# Fitting a minibinder to DNA-damage-inducible protein D

How do you cover an oily patch of protein when its rim is charged? Nonpolar side chains gain from being hidden from water, while charged ones pay a price unless they find a partner. This site on bacterial DNA-damage-inducible protein D poses both problems, with leucine, phenylalanine and alanine on helices that also carry glutamate, aspartate and arginine.

The target sequence: MIRQNIQLADAAKEAGIVDAGDYATFQDYGYQGLYGGLKLKDVHRQKGLGKGQKLVDYIGSTELAANLFRTTQTEDKLRRDEVKWKKKAYQMHYEVGTTVRRTIEELGGVMPENLPAVESIKKIEEKEKLLDKK

The starting minibinder, 84 residues long: SRSRFVRRVRELKKSGDRAIARAAVRYVIKMAIKAKKKEGKSESEEFKKNLIQWGIELLKDLIKEVKDPEEKKEFEKLLAELQQ

Computed backbone of the complex, before any changes:
């Protein structure tokens, strides 16, 4: 579970997304926008990840940043527009995802679904801690 | 006033997720430079303006933190480019 999604979940709760099923649907709309129609399970499968492996732990920095753009832009729009119904929140998450995706394409980046799975974030953090001690 | 994105990156630095924060900063600066070169071309213009502003704020943080004079000079050049 991505810790940065706690803030998004709080904003989504204000929009009427209160149970796990509604939240899973809400997230799938965002993934479909960002990943060209793929839901979370589809992205997970396309990255070649096994049971128990979380997507966020196996994607590279550009894909992590794209998902951070998606989640923070959606949170901002949900709170700013004071969204009160879940279907509007679903559509808004999708639209934010497509806007981020379109911008990546316009600026010559690789589409998120075409980026390979990469080294675990935990291994990257361990390397950074060693460099800081020096 | 301040971007939730930049606030979230700063929170990641504080929580010890420094690799994630560094990755986000580097990518945003790269995308901000590209967005600056392509201003005025599409319906994604609001997001491209946000990228530029986020890049400016993150570059200012880097300039305050960097110790290498050549790296600082490079960051200052990039900051000037985004602020044109």
């Amino acid at each position: 579970m991505i810790r940065q999604n706690i803030q998004l979940a709080d904003a989504a709760k204000e929009a009427g997304i209160v149970d796990a099923g509604d939240y899973a649907t809400f997230q799938d709309y965002g993934y479909q926008g960002l990943y060209g129609g793929l839901k979370l399970k589809d992205v997970h499968r396309q990255k070649g990840l096994g049971k128990g492996q979380k997507l966020v732990d196996y994607i590279g920095s550009t894909e992590l940043a794209a998902n951070l753009f998606r989640t923070t832009q959606t949170e901002d729009k949900l709170r700013r527009d004071e969204v009160k119904w879940k279907k509007k929140a679903y559509q808004m998450h999708y639209e934010v995802g497509t806007t981020v995706r379109r911008t990546i394409e316009e600026l010559g980046g690789v589409m998120p679904e075409n980026l390979p799975a990469v080294e675990s974030i935990k291994k990257i953090e361990e390397k950074e801690k060693l460099l800081d001690k020096k | 006033s301040r971007s939730r994105f930049v606030r979230r990156v700063r929170e990641l630095k504080k929580s010890g997720d420094r690799a994630i924060a560094r990755a986000a900063v580097r990518y945003v600066i790269k995308m901000a430079i590209k967005a600056k070169k392509k201003e005025g071309k599409s319906e994604s213009e609001e997001f491209k303006k946000n990228l530029i502003q986020w890049g400016i704020e993150l570059l200012k943080d880097l300039i305050k933190e960097v110790k290498d004079p050549e790296e600082k000079k490079e960051f200052e050049k990039l900051l000037a480019e985004l602020q044109q």

All structures and binding effects here are computed predictions, not experimental findings.

At the start, three binder helices meet the target around its Phe69, while polar binder side chains reach target Glu75, Asp76 and Glu106. Each candidate carries one swap and is compared with the parent sequence, the best design up to that point.

## F47V

Binding under F47V is predicted to be impaired. Phe47, on the binder's third helix, lies against target Phe69, Gln73, Val100 and Thr103. With valine, no reliable bound arrangement emerges. The short, branched side chain probably cannot span the surface that the ring covers.

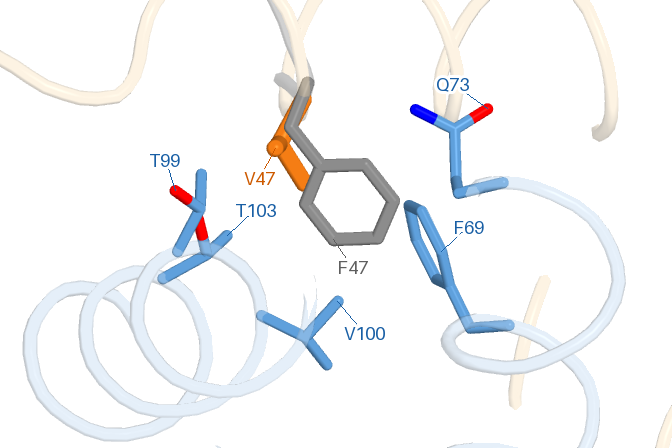
F47V, with the old side chain in gray, the new one in orange, and target Phe69, Gln73, Thr99, Val100 and Thr103 in blue. These views use one predicted model apiece and draw its polar contacts as dashes; a bond that most other predictions lack is treated as absent in the text.

## L51H

Given L51H, the candidate is expected to fall far short of the parent sequence. Binder Leu51, a turn further along the third helix, rests on target Phe69, and the histidine version cannot be placed with confidence. Burying histidine's polar nitrogens without hydrogen-bond partners is a likely cost.

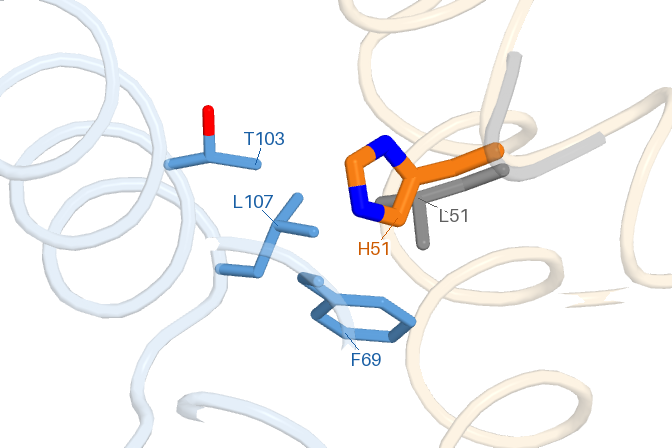
L51H, laid onto the parent's pose, with target Phe69, Thr103 and Leu107.

## V28A

V28A versus the parent sequence: about equivalent in predicted binding. Val28, on the binder's second helix, touches target Phe69, and so does alanine, suggesting that valine's extra methyl groups add little. Elsewhere, binder Arg8 loses contact with target Gln7. The swap is not kept.

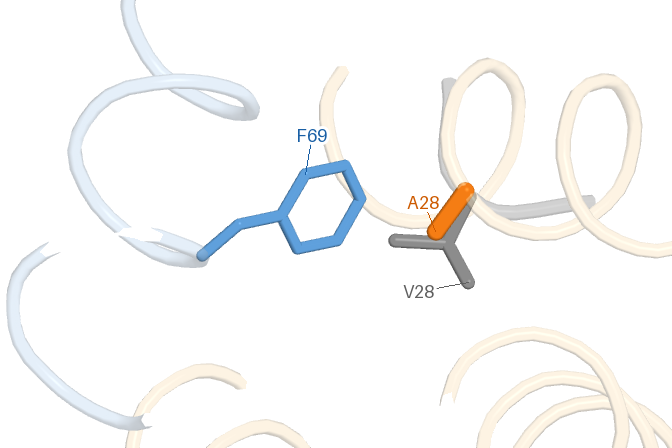
V28A beside target Phe69.

## F5L

Modelled binding is impaired under F5L. Phe5, on the binder's first helix, sits against target Leu68 and Phe69, and leucine leaves the binding mode uncertain. Both side chains are hydrophobic, so the ring's size and flat shape seem to matter.

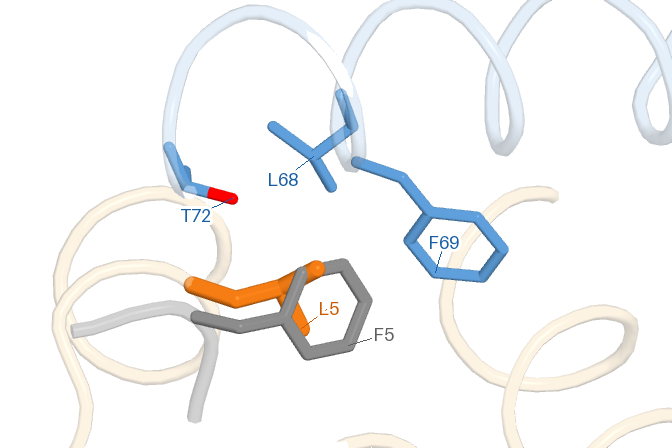
F5L with target Leu68, Phe69 and Thr72.

## L12F

With L12F, the candidate is expected to bind about as well as the parent sequence. Leu12, on the binder's first helix, only grazes target Leu68. Phenylalanine reaches target Met1 and Leu64, but binder Ala19 and Ala23 lose their packing on target Glu125 and Ser61, respectively. Gain and loss may cancel, and leucine stays.

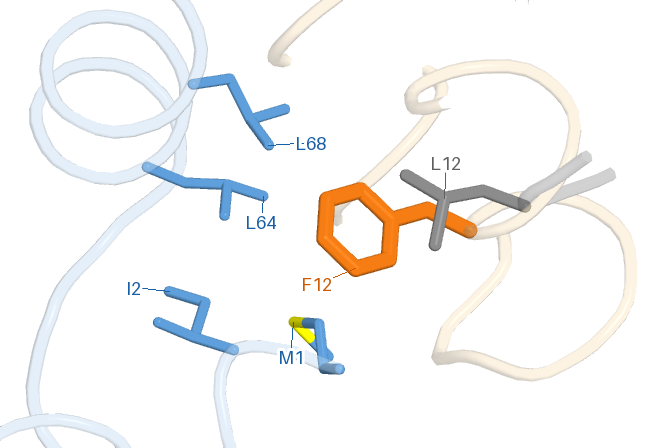
L12F with target Met1, Ile2, Leu64 and Leu68.

## R4S

Against the parent sequence, R4S is computed to be roughly equivalent. Arg4, on the binder's first helix, forms salt bridges with target Glu75 and Asp76 but lies near the like-charged target Arg79. Serine instead touches target Thr72 and hydrogen-bonds to Asp76 through both side chain and backbone.

Meanwhile, binder Arg7 takes over a salt bridge to Glu75 from binder Arg8, which also leaves target Gln7. This polar edge appears to accept more than one arrangement. The starting design remains the parent.

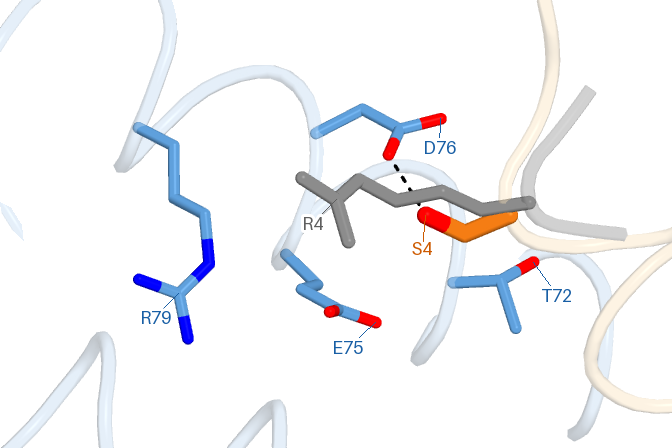
R4S with target Thr72, Glu75, Asp76 and Arg79.

## D17N

Predicted binding improves under D17N. Asp17, in a binder loop, puts a negative charge near target Glu125. Asparagine is similar in size but neutral, and merely brushes that glutamate, so relief of repulsion is a plausible explanation.

Elsewhere, binder Glu46 gains a salt bridge to target Arg80, while binder Arg8 loses its contacts with target Gln7, Thr72 and Glu75. D17N joins the parent sequence.

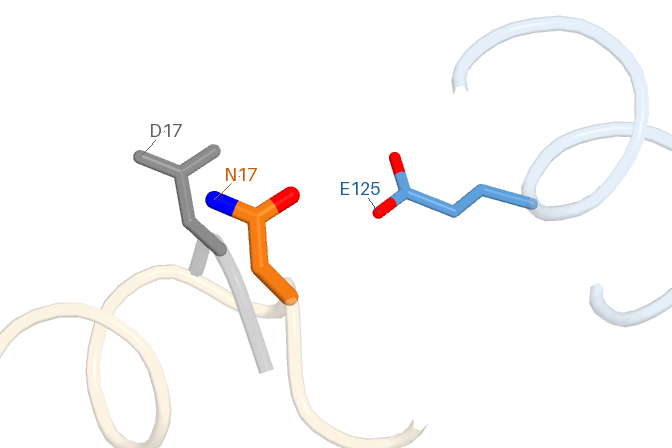
D17N beside target Glu125.

## F5Y

Given F5Y, binding is expected to fall well below that of the parent sequence. Binder Phe5 now nestles against target Leu68, Phe69 and Thr72. Tyrosine adds only a hydroxyl, yet yields no dependable complex. A ring alone is apparently not enough, and the hydroxyl may lack either room or a polar partner.

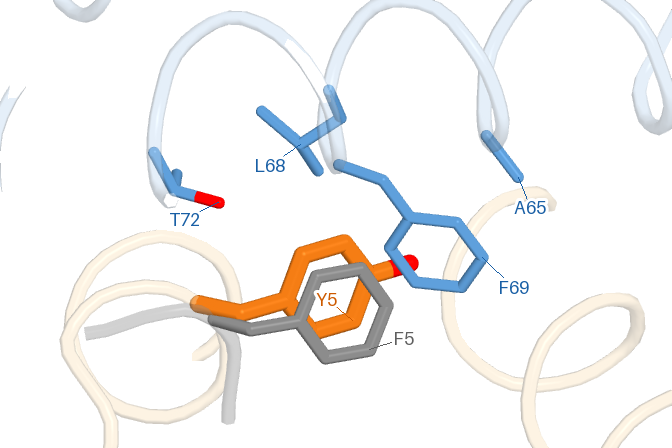
F5Y with target Ala65, Leu68, Phe69 and Thr72.

## E11Y

E11Y versus the parent sequence: weaker, by prediction. Glu11, on the binder's first helix, has no lasting contact with the target, and tyrosine only skims target Arg3. Binder Arg8 regains target Thr72 and Glu75, and binder Arg18 pairs with target Asp132, while binder Lys48 stops packing against target Glu106. These mixed changes do not clearly explain the decline.

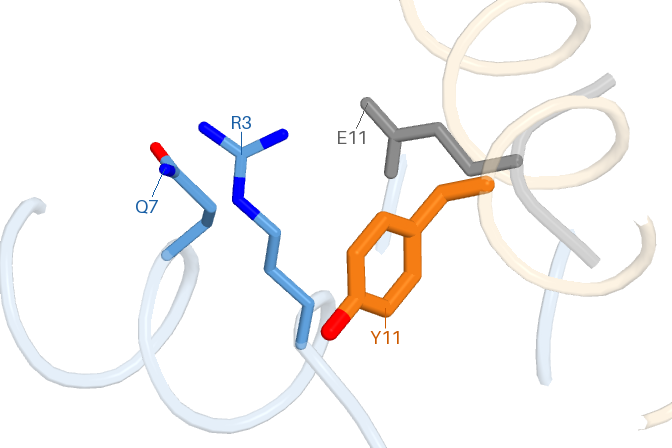
E11Y with target Arg3 and Gln7.

## V28L

Under V28L, computed binding is impaired. Leucine at this second-helix position still meets target Phe69. Binder Arg8 picks up target Thr72, and binder Lys48 loses its packing on target Glu106. Since alanine is tolerated here, space may be limited, with a longer side chain nudging the interface out of its preferred fit.

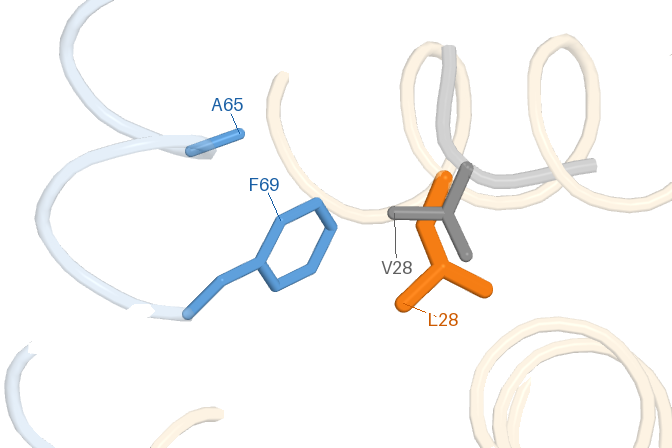
V28L with target Ala65 and Phe69.

## F5V

With F5V, the candidate is expected to trail the parent sequence by a wide margin. Replacing the binder ring that covers target Leu68, Phe69 and Thr72 leaves no convincing docked structure. Valine presumably fills too little of the space, which fits a need for both the right shape and a nonpolar surface.

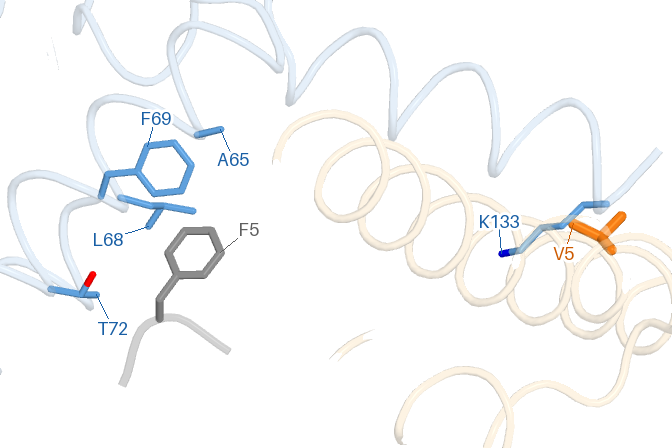
F5V, laid onto the parent's pose, with target residues including Ala65, Leu68, Phe69 and Thr72.

## S42D

Compared with the parent sequence, S42D is predicted to bind more weakly. Ser42, in the loop before the binder's third helix, hydrogen-bonds to target Glu106. Aspartate replaces that bond with a meeting of negative charges, and binder Lys48 also loses its packing on Glu106. That likely outweighs the contacts gained by binder Arg8 with target Thr72 and Glu75, and by binder Asn50 with target Gln73.

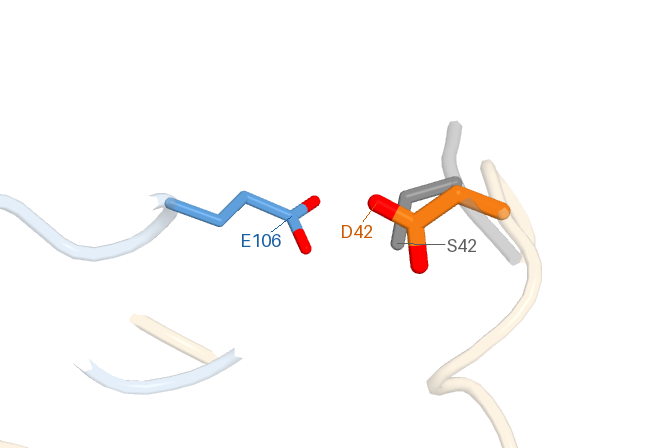
S42D beside target Glu106.

## A23K

Predicted binding is essentially preserved under A23K. On the binder's second helix, alanine and lysine alike make only glancing contact with target Ser61, and the new charge forms no salt bridge. Binder Ile20 loses its contact with target Ile121 at little apparent cost. The parent keeps alanine.

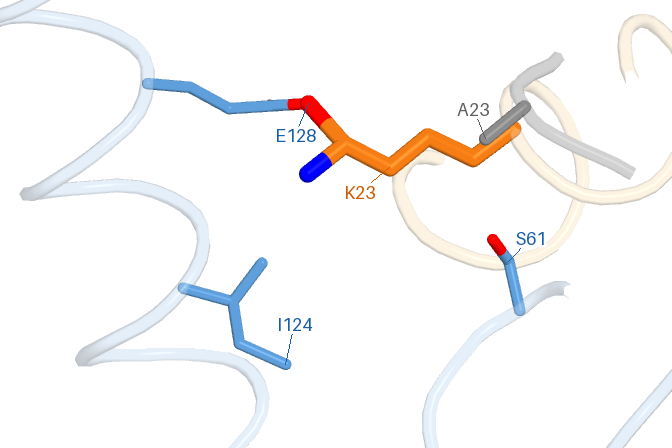
A23K with target Ser61, Ile124 and Glu128.

## F5L on the D17N background

Given F5L alongside D17N, the candidate is expected to fall far short of the parent sequence. Binder Phe5 contacts target Leu68, Phe69 and Thr72, whereas leucine again gives no trustworthy placement. Removing a distant charge conflict does not seem to make up for losing the ring.

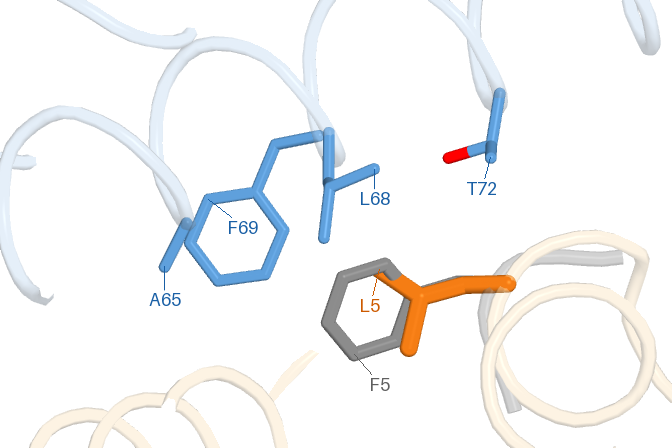
F5L with target Ala65, Leu68, Phe69 and Thr72.

## W54L

W54L versus the parent sequence: much weaker in modelled binding. Trp54, on the binder's third helix, lies across target Phe69 and Gln73. With leucine, the binder's position on the target becomes uncertain. Tryptophan's broad double ring probably supplies coverage that the smaller side chain cannot.

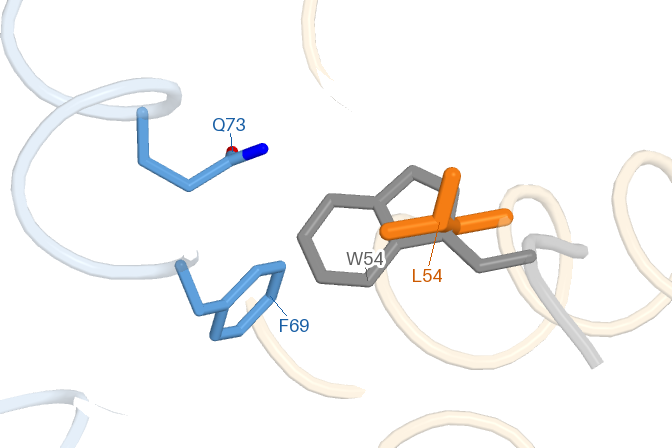
W54L with target Phe69 and Gln73.

## S44N

Binding under S44N is predicted to improve. In the current parent, binder loop residue Ser44 lightly touches target Thr103 and Glu106. Asparagine extends that light contact to target Thr99 and Arg102, and binder Asn50 gains a hydrogen bond to target Gln73. The longer, neutral amide may suit this polar rim better, though such faint contacts leave the cause uncertain. S44N is carried forward with D17N.

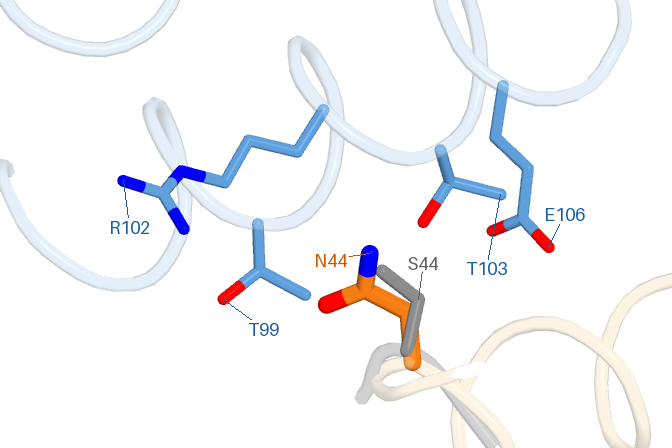
S44N with target Thr99, Arg102, Thr103 and Glu106.

## K38Y

With K38Y, the candidate is expected to bind less well than the parent sequence. Lys38, on the binder's second helix, donates a hydrogen bond to the backbone of target Glu106. Tyrosine gives this up and leans on target Leu107. The new packing apparently does not repay the loss of a hydrogen bond and of a positive charge near an acidic residue.

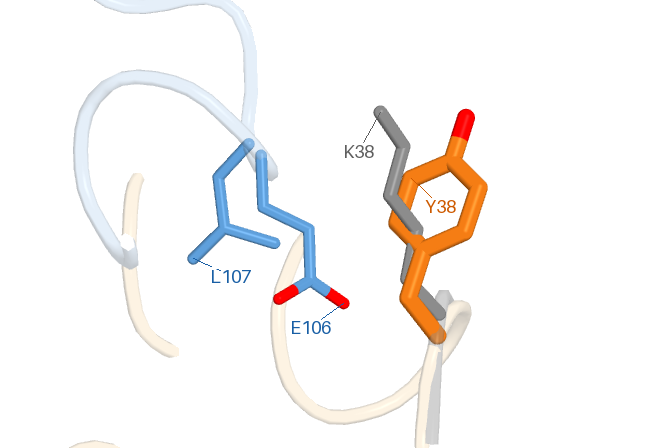
K38Y with target Glu106 and Leu107.

## A24V

A24V versus the parent sequence: stronger in predicted binding. Ala24, on the binder's second helix, scarcely reaches target Ser61 and Ala65. Valine settles against target Ser61 and Leu64, and binder Arg8 regains contact with target Thr72. A little more nonpolar bulk probably fills space that alanine leaves open. The swap is kept.

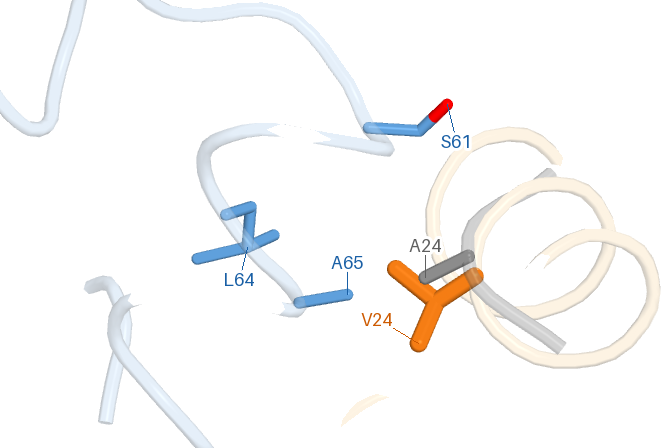
A24V with target Ser61, Leu64 and Ala65.

## D17N, A24V and S44N together

The best design carries these three swaps. It is predicted to bind far better than the starting design, and its interface is modelled with confidence.

The final sequence: SRSRFVRRVRELKKSGNRAIARAVVRYVIKMAIKAKKKEGKSENEEFKKNLIQWGIELLKDLIKEVKDPEEKKEFEKLLAELQQ

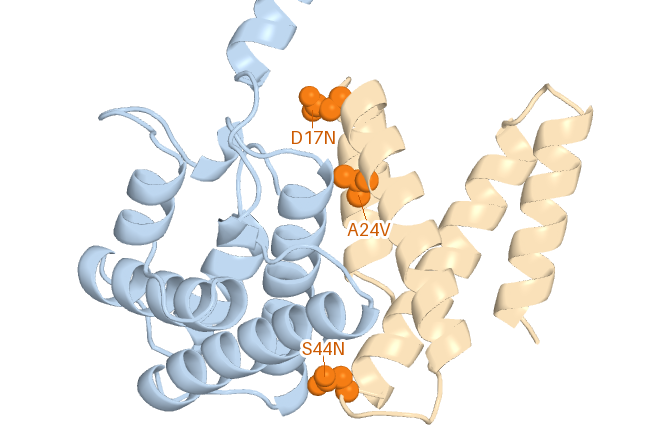
The whole final complex, with the target in pale blue, the binder in pale orange, and the side chains from D17N, A24V and S44N as orange spheres.

## What this target wants from a binder

The predictions favor a closely fitted hydrophobic core around target Phe69, carried by binder Phe5, Phe47, Leu51 and Trp54. They favor keeping large aromatics at binder positions 47 and 54, and nonpolar leucine over histidine at 51. Position 5 prefers phenylalanine to leucine, valine and even tyrosine.

Beside the core, the preferred size depends on the spot. Binder position 24 does better with valine than alanine, reaching target Ser61 and Leu64, while position 28 accepts either and fares worse with leucine.

At the rim, the predictions favor neutral asparagine at binder positions 17 and 44, and the hydrogen-bond donors Lys38 and Ser42 facing target Glu106. Binder Lys48 also pairs with that glutamate, though no swap tests it. Binder positions 4, 12 and 23 tolerate the alternatives tried.

The changes to avoid, by these predictions, are shrinking the core aromatics, adding polar groups to the core, putting tyrosine at binder position 11 or 38, and placing a negative charge next to target Glu106 or Glu125.